Mutating a nanobody against a DUF3303 protein

The target is a DUF3303 domain-containing protein from Chloroflexota, possibly just one domain of it. The site spans helices, loops and a strand, mixing acidic and hydrophobic side chains.

Target: MLFHVTTQHSWETCRGRMREGLDPHSQPPSEMYRWVEGNNDVKVLCAWEHPSAQRYYAIVEADEYESVVELFNPRMRLMWVGDIDILPVDDIVSRRKDSGDWGQ

Starting nanobody: QVQLQESGGGLVQPGGSLTLSCAASGYTGRIDAMGWFRQAPGKENEGVAAIFTFSGRTTYADSVKGRFTISRDNAKDTVYLRMNSLKPEDTAIYYCASLVRTDRPYRLSTYWGQGTQVTVSS

Computed backbone of the complex, before any changes:
Amino acid sequence: MLFHVTTQHSWETCRGRMREGLDPHSQPPSEMYRWVEGNNDVKVLCAWEHPSAQRYYAIVEADEYESVVELFNPRMRLMWVGDIDILPVDDIVSRRKDSGDWGQ
Amino acid sequence: QVQLQESGGGLVQPGGSLTLSCAASGYTGRIDAMGWFRQAPGKENEGVAAIFTFSGRTTYADSVKGRFTISRDNAKDTVYLRMNSLKPEDTAIYYCASLVRTDRPYRLSTYWGQGTQVTVSS
């Protein structure tokens, strides 16, 4: 199954984590975007970050919703900040191509 | 309103043990995961442990695996972090966090507690 994953920062969560003056985005480069590598249960097909780093967008492949939730573990603090939408989706580009109607 | 209340922090000697607890209240919907994060002065926020509601599966940072155990009380929305063999590098503020499935289908909202200090020193 394909899932569309969207994350958006919540104002309250972001402020709470920053009240002590430390920048939550100061992770070492080797820890940045670790989640896009996926695991045995979830394949990350594509992922994008909005230039402000306030939103992420991804298409992932997994057998079930719970696998997608479990991909985003504690090391991926951006998933645990704000709101996260995990929606089952269909690839309508492939459907249009496979139907033979492309370009008609 | 969702609230997460941590307790159990304190001062302990190296090699000692502490158990943190976190009680969730005021949510509507379902808690899909609960976990612990920590932040030491001058260091990045680090995920420590998480437990997932549907599978019961637990995950740990490599730095704490074998020493820390996360568990959940099935009768309550409370999670525990049992910390054994504590080291000075475990000194940090420990935050409880949750992923809560809200009244919107397919949306998880994130909530964090205020944190509890753990200090490991001679």
């Amino acid at each position: 199954m394909l899932f569309h994953v969207t994350t958006q920062h919540s104002w309250e969560t972001c402020r709470g984590r920053m009240r002590e003056g430390l920048d939550p985005h100061s992770q070492p480069p080797s820890e940045m975007y670790r989640w896009v590598e996926g695991n045995n249960d979830v394949k990350v097909l594509c992922a994008w970050e909005h230039p402000s780093a306030q939103r992420y967008y991804a298409i992932v492949e997994a057998d079930e919703y719970e696998s997608v939730v479990e991909l985003f573990n504690p090391r991926m603090r951006l998933m645990w900040v704000g709101d996260i939408d995990i929606l089952p989706v269909d690839d309508i580009v492939s459907r249009r191509k496979d139907s033979g109607d492309w370009g008609q | 309103q969702v609230q997460l209340q941590e307790s159990g922090g304190g001062l302990v000697q190296p090699g000692g043990s502490l158990t943190l607890s976190c009680a969730a209240s005021g949510y509507t919907g379902r808690i899909d995961a609960m976990g612990w994060f920590r932040q030491a002065p001058g260091k990045e926020n680090e995920g420590v442990a998480a437990i997932f509601t549907f599978s019961g599966r637990t995950t740990y940072a490599d730095s704490v695996k074998g020493r820390f155990t996360i568990s959940r009380d099935n009768a309550k929305d409370t999670v525990y972090l049992r910390m054994n063999s504590l080291k000075p590098e475990d000194t940090a503020i420990y935050y409880c966090a949750s992923l809560v499935r809200t009244d919107r289908p397919y949306r998880l909202s994130t909530y964090w507690g205020q944190g509890t200090q753990v200090t490991v020193s001679s």

All structures and binding outcomes here are computed predictions, not measurements. Numbering is sequential along each chain rather than by antibody convention. Mutations are always in the nanobody, and each mutant is compared with the baseline, the best design so far.

The first mutant has serine in place of Arg57, a CDR2 residue salt-bridged to target Asp41 and Glu70, and phenylalanine in place of Tyr106, a CDR3 residue lying along target Ile86, Leu87 and Pro88. Predicted binding is greatly reduced. No reliable pose emerges, though serine's inability to form those salt bridges is a plausible cause.

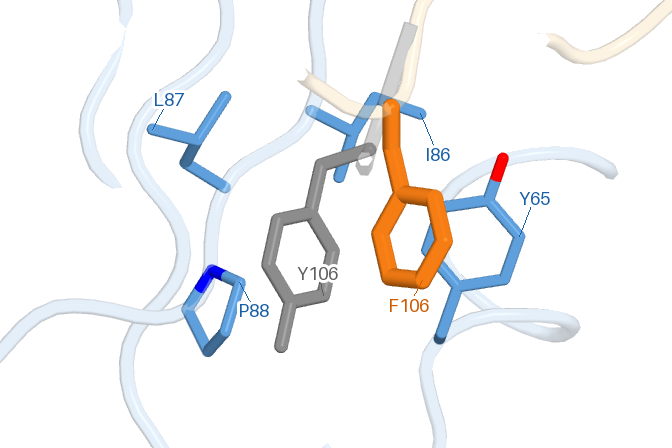
Phenylalanine in place of Tyr106 near target Tyr65, Ile86, Leu87 and Pro88, with the old side chain gray, the new orange and the target blue. Dashes in these pictures mark polar contacts in a single prediction; a bond that most other predictions lack is treated as absent in the text.

Next come lysine in place of Phe52 and histidine in place of Phe54, CDR2 rings that rest on target Val69 and Glu70, and on Glu66, respectively. This mutant shows far poorer predicted binding. It has no dependable pose, but nearby acids apparently don't make polar residues good substitutes.

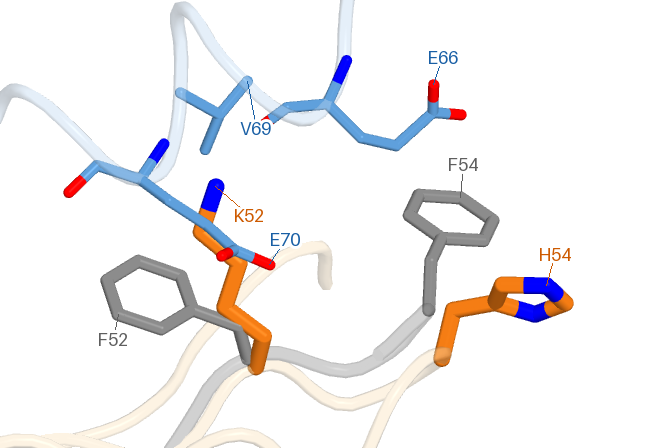
Lysine at 52 and histidine at 54, overlaid on the baseline pose by target Glu66, Val69 and Glu70.

In CDR3, take histidine in place of Arg107, which pairs with target Asp83 and Asp85, and arginine in place of Ser109, which hydrogen-bonds to Asp83. The mutant is predicted to bind more tightly and becomes the baseline. His107 hydrogen-bonds to Asp83, Arg109 salt-bridges it and reaches target Thr13, and the nanobody's Arg104 picks up Asp85. The charges seem better distributed along this acidic strand.

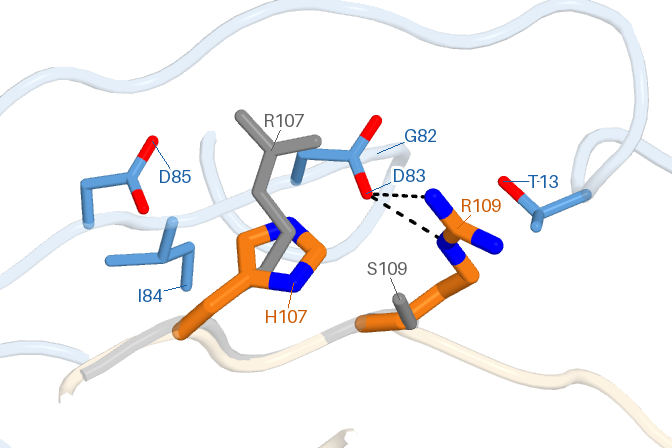
Histidine at 107 and arginine at 109, with target Thr13, Asp83 and Asp85.

Asparagine in place of Arg30, a CDR1 residue grazing target Glu66, comes with valine in place of Arg109, the partner of target Asp83. Together they yield a looser binder in the model. Asn30 makes no lasting contact and Val109 only brushes target Gly82 and Asp83, so the lost salt bridge probably matters.

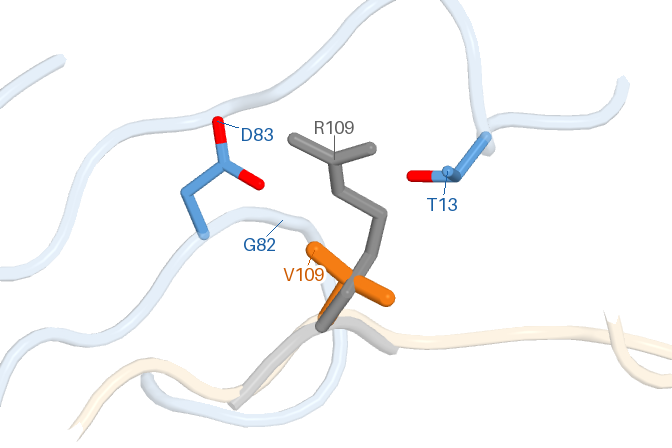
Valine at 109, with target Thr13, Gly82 and Asp83.

Now consider glutamine in place of Phe52, here against target Glu70 and Asn73, and tryptophan in place of CDR3's Leu99, against target Trp80. Predicted binding is reduced. Gln52 disengages, Trp99 meets target Met79, and the pose shifts, taking the nanobody's Ala33 and Ala50 off Trp80. The added bulk may crowd that ring.

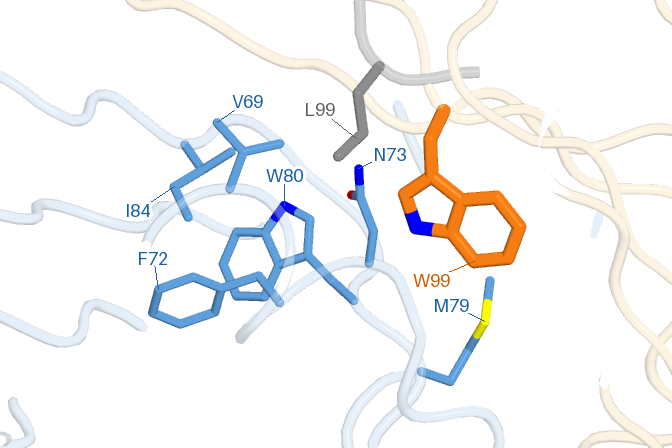
Tryptophan at 99, with target Met79 and Trp80.

Another mutant has tyrosine in place of CDR2's Thr59, which touches target Asn73, and proline in place of Leu99, beside target Trp80. It shows better predicted binding, and both mutations carry forward. Tyr59 spreads across target Asn73, Pro74 and Arg75, while Pro99 nestles against Met79 and Trp80. Either gain in buried surface could be responsible.

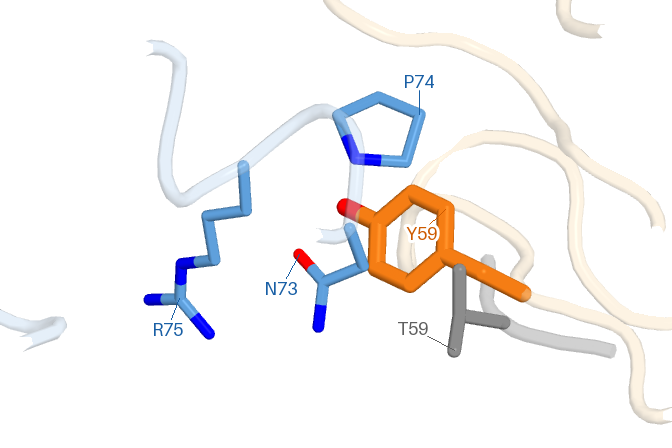
Tyrosine at 59, with target Asn73, Pro74 and Arg75.

Methionine in place of CDR1's Asp32, now only skimming target Tyr65 and Val69, accompanies histidine in place of Arg57, the partner of target Asp41 and Glu70. The mutant is predicted to bind about as tightly as the baseline, which stays. Met32 settles against Tyr65 and Val69, perhaps offsetting His57's retreat to hydrogen bonding with Glu70.

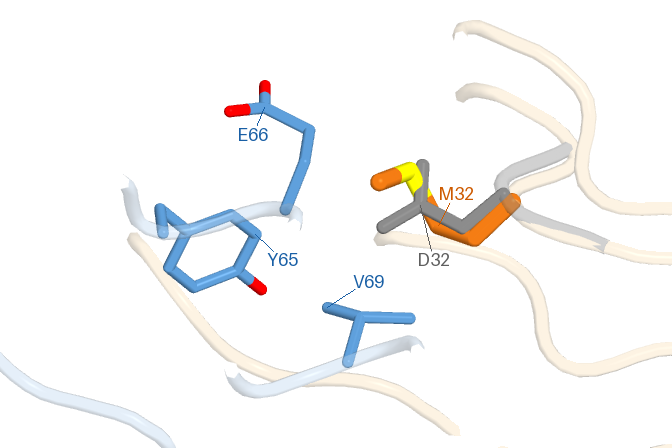
Methionine at 32, with target Tyr65, Glu66 and Val69.

Lysine in place of Phe52, which covers target Val69, Glu70 and Asn73, is paired with tyrosine in place of Arg109, which contacts target Thr13 and Asp83. These yield a far looser predicted binder. Without a credible pose, one can only suspect the loss of both aromatic packing and a charge pair.

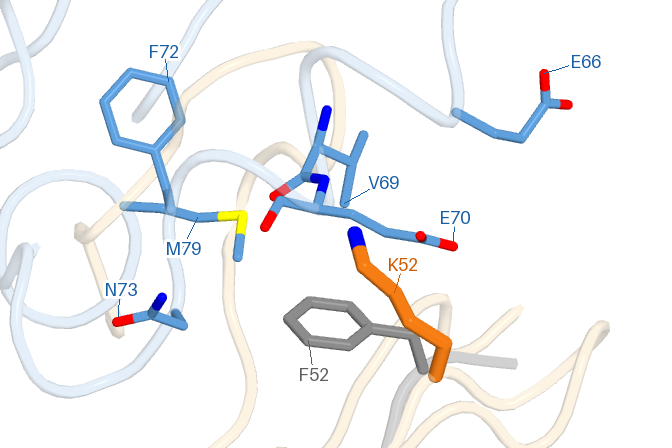
Lysine at 52, overlaid on the baseline pose by target Val69, Glu70 and Asn73.

Then there is isoleucine in place of Ala33, a CDR1 neighbor of target Trp80, with methionine in place of His107, which hydrogen-bonds to target Asp83. Computed binding is sharply reduced. Met107 lies against target Asp83 and Asp85 without that bond. Ile33 adds contact with target Met79, but framework residues Phe37 and Asn45 lose contacts, suggesting that its bulk unseats the nanobody.

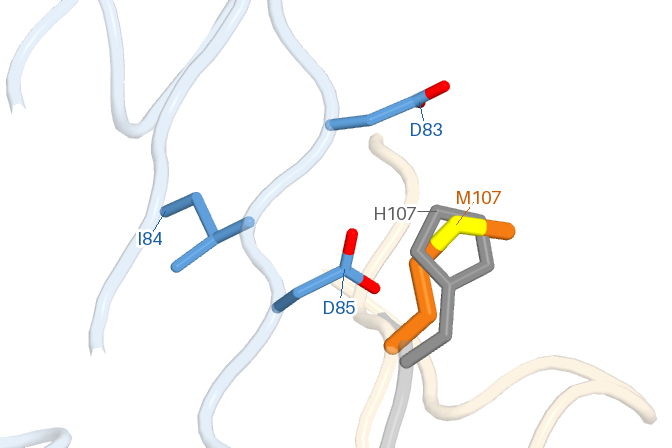
Methionine at 107, with target Asp83, Ile84 and Asp85.

Take tryptophan in place of Phe52, over target Val69, Glu70 and Asn73, and valine in place of CDR3's Leu108, which meets target Ile84 through side chain and backbone. This mutant shows much poorer predicted binding. Trp52 trades Val69 for target Pro74, and the nanobody's Tyr59 loses Asn73. Val108 keeps only the backbone hydrogen bond. One side chain may be too large and the other too short.

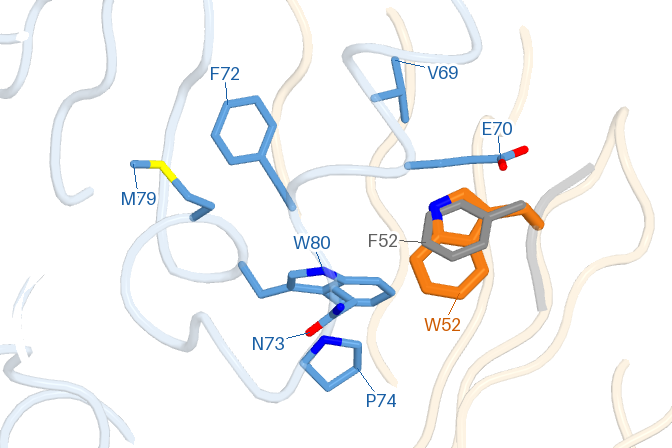
Tryptophan at 52, with target Val69, Glu70, Asn73 and Pro74.

Valine in place of Ala50, a CDR2 residue against target Pro74 and Trp80, comes with methionine in place of Leu108, against target Ile84. The mutant is expected to bind less tightly than the baseline. Both retain their partners and Met108 also reaches target Val69, so the contacts don't explain the drop.

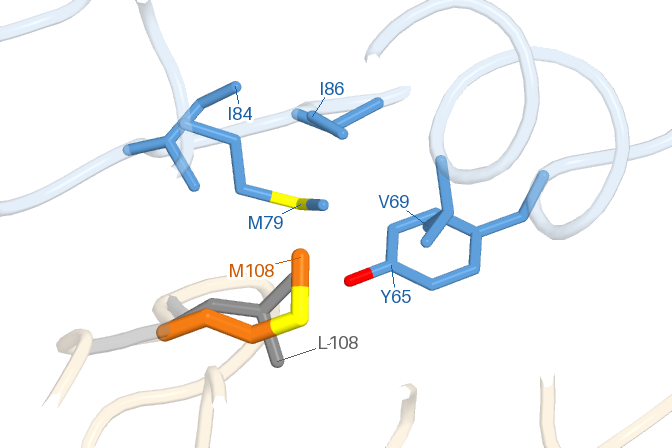
Methionine at 108, with target Val69 and Ile84.

Histidine in place of Asp32, at the fringe of target Tyr65 and Val69, is combined with lysine in place of Arg57, salt-bridged to target Asp41 and Glu70. The pair yields a tighter predicted binder, the new baseline. Lys57 preserves the salt bridges, while His32 leans on Tyr65 and hydrogen-bonds to target Glu66. Removing a negative charge near that glutamate may help too.

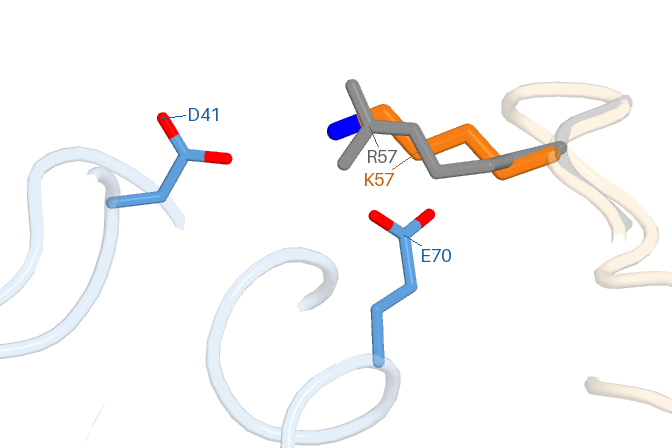
Lysine at 57, with target Asp41 and Glu70.

Next is threonine in place of Phe52, on target Val69, Glu70 and Asn73, with tyrosine in place of Pro99, on target Met79 and Trp80. Predicted binding falls steeply. The pose moves, leaving Thr52 scarcely touching Glu70 and Tyr99 over at target Ile84. Threonine probably underfills its spot, while a large ring again seems awkward at 99.

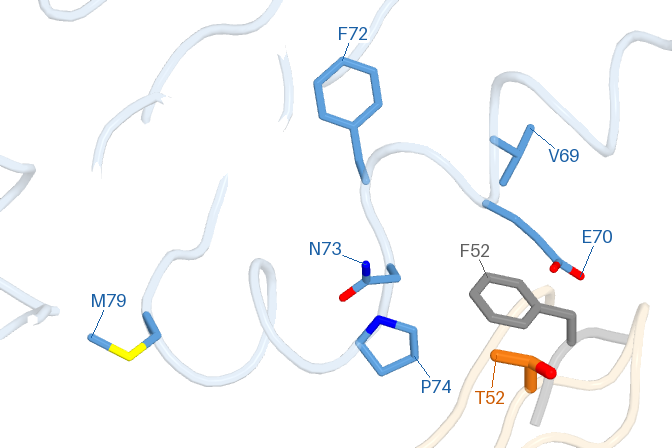
Threonine at 52, with target Val69, Glu70 and Asn73.

In CDR3, tryptophan in place of Ala97 and valine in place of Thr110 alter two neighbors of target Trp80; the threonine also hydrogen-bonds to target Met79's backbone. The mutant shows poorer modelled binding. Val110 loses that bond, Trp97 reaches target Phe72 and Met79, and the nanobody's Ala33, Ala50 and Pro99 all leave Trp80. Bulk seems to disrupt the pocket around it.

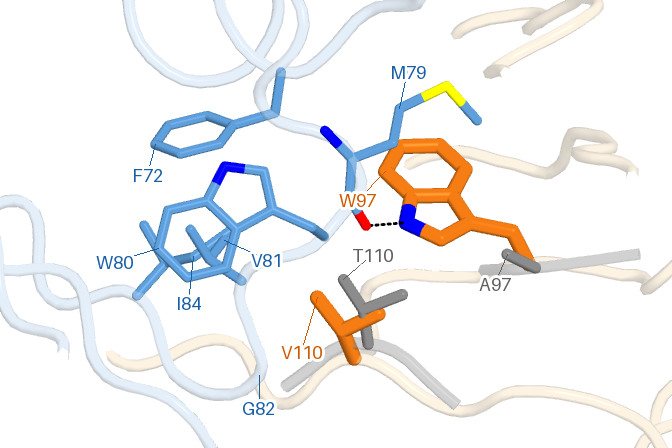
Tryptophan at 97 and valine at 110, with target Phe72, Met79, Trp80 and Gly82.

Asparagine in place of His32, which engages target Tyr65 and Glu66, comes with serine in place of Arg109, which engages target Thr13 and Asp83. This mutant is predicted to bind less tightly. Asn32 makes only glancing contact, and Ser109 offers Asp83 a hydrogen bond instead of a salt bridge. Both probably lack the reach.

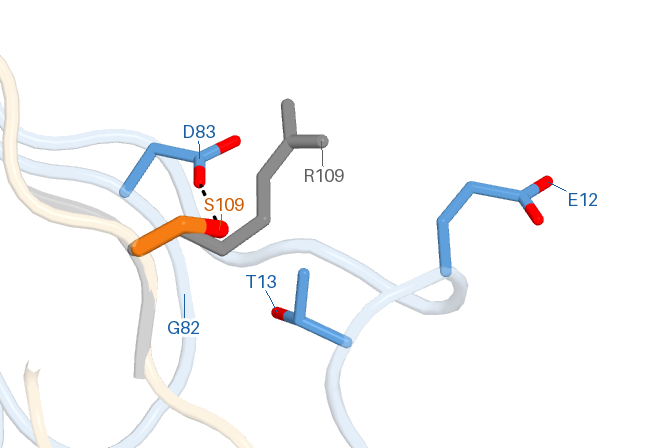
Serine at 109, with target Thr13 and Asp83.

Consider histidine in place of Lys57, paired with target Asp41 and Glu70, and serine in place of CDR3's Tyr111, resting on target Thr13. They yield a looser binder in the model. His57 hydrogen-bonds to Glu70 but loses the salt bridges, and both Ser111 and the nanobody's Thr110 let go of Thr13. Histidine at 57 was tolerated alongside Met32, so the serine may share the blame.

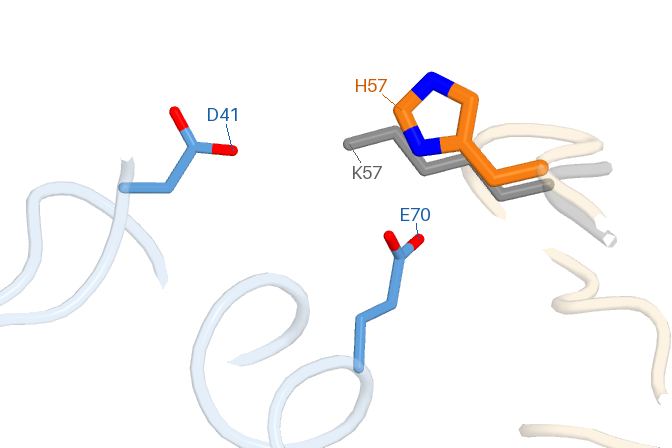
Histidine at 57, with target Asp41 and Glu70.

Phenylalanine in place of Leu108, now touching target Val69 and Ile84, joins lysine in place of Arg109, salt-bridged to target Asp83. Predicted binding is greatly reduced. Phe108 keeps Ile84 but loses Val69, and Lys109 touches target Thr13 without pairing with Asp83. Shape apparently matters here, beyond hydrophobicity or charge.

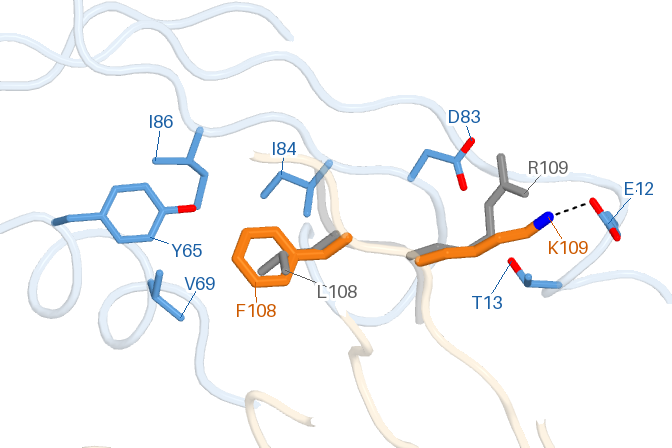
Phenylalanine at 108 and lysine at 109, with target Thr13, Val69, Asp83 and Ile84.

Asparagine in place of Phe52, against target Val69, Glu70 and Asn73, comes with phenylalanine in place of Ala97, against target Trp80. The mutant shows far poorer predicted binding. The pose shifts, Asn52 just hydrogen-bonds to Glu70, and Phe97 finds no stable partner. Lost packing and crowding near Trp80 could both contribute.

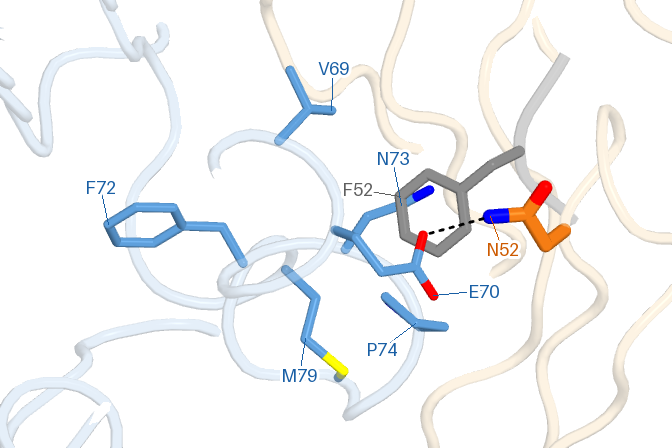
Asparagine at 52, with target Val69, Glu70 and Asn73.

The best design overall carries His32, Lys57, Tyr59, Pro99, His107 and Arg109. It is predicted to bind far better than the start, with a confidently modelled interface.

Final nanobody: QVQLQESGGGLVQPGGSLTLSCAASGYTGRIHAMGWFRQAPGKENEGVAAIFTFSGKTYYADSVKGRFTISRDNAKDTVYLRMNSLKPEDTAIYYCASPVRTDRPYHLRTYWGQGTQVTVSS

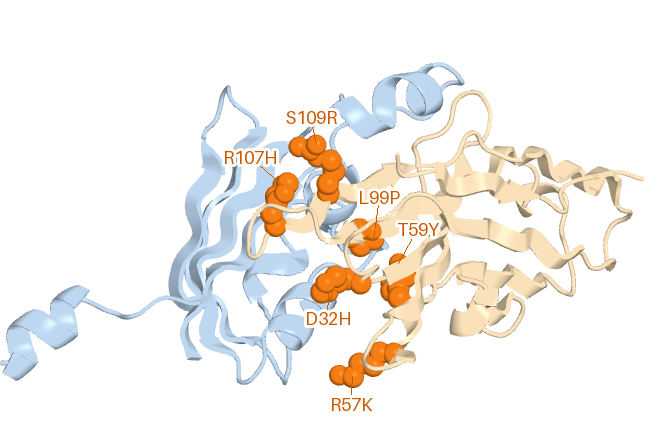
The final complex, with the target pale blue, the nanobody pale orange and the mutated side chains as orange spheres.

Because mutations came in pairs, individual preferences remain inferences. The predictions favor compact nanobody residues at 33, 50, 97 and 99 around target Trp80, with Phe52 and Tyr59 covering the target's Val69 to Arg75 stretch. In CDR3, they favor Leu108 against target Val69 and Ile84, a hydroxyl at 110 for target Met79's backbone, and backbone hydrogen bonds from 106, 108 and 110 to target Ile86, Ile84 and Gly82.

For the target's acids, they favor histidine at nanobody position 32 facing Glu66, lysine or arginine at 57 facing Asp41 and Glu70, and His107 with Arg109 facing Asp83. They disfavor bulk around target Trp80 and every replacement tried for the nanobody's Phe52, Leu108 or Arg109, even conservative ones.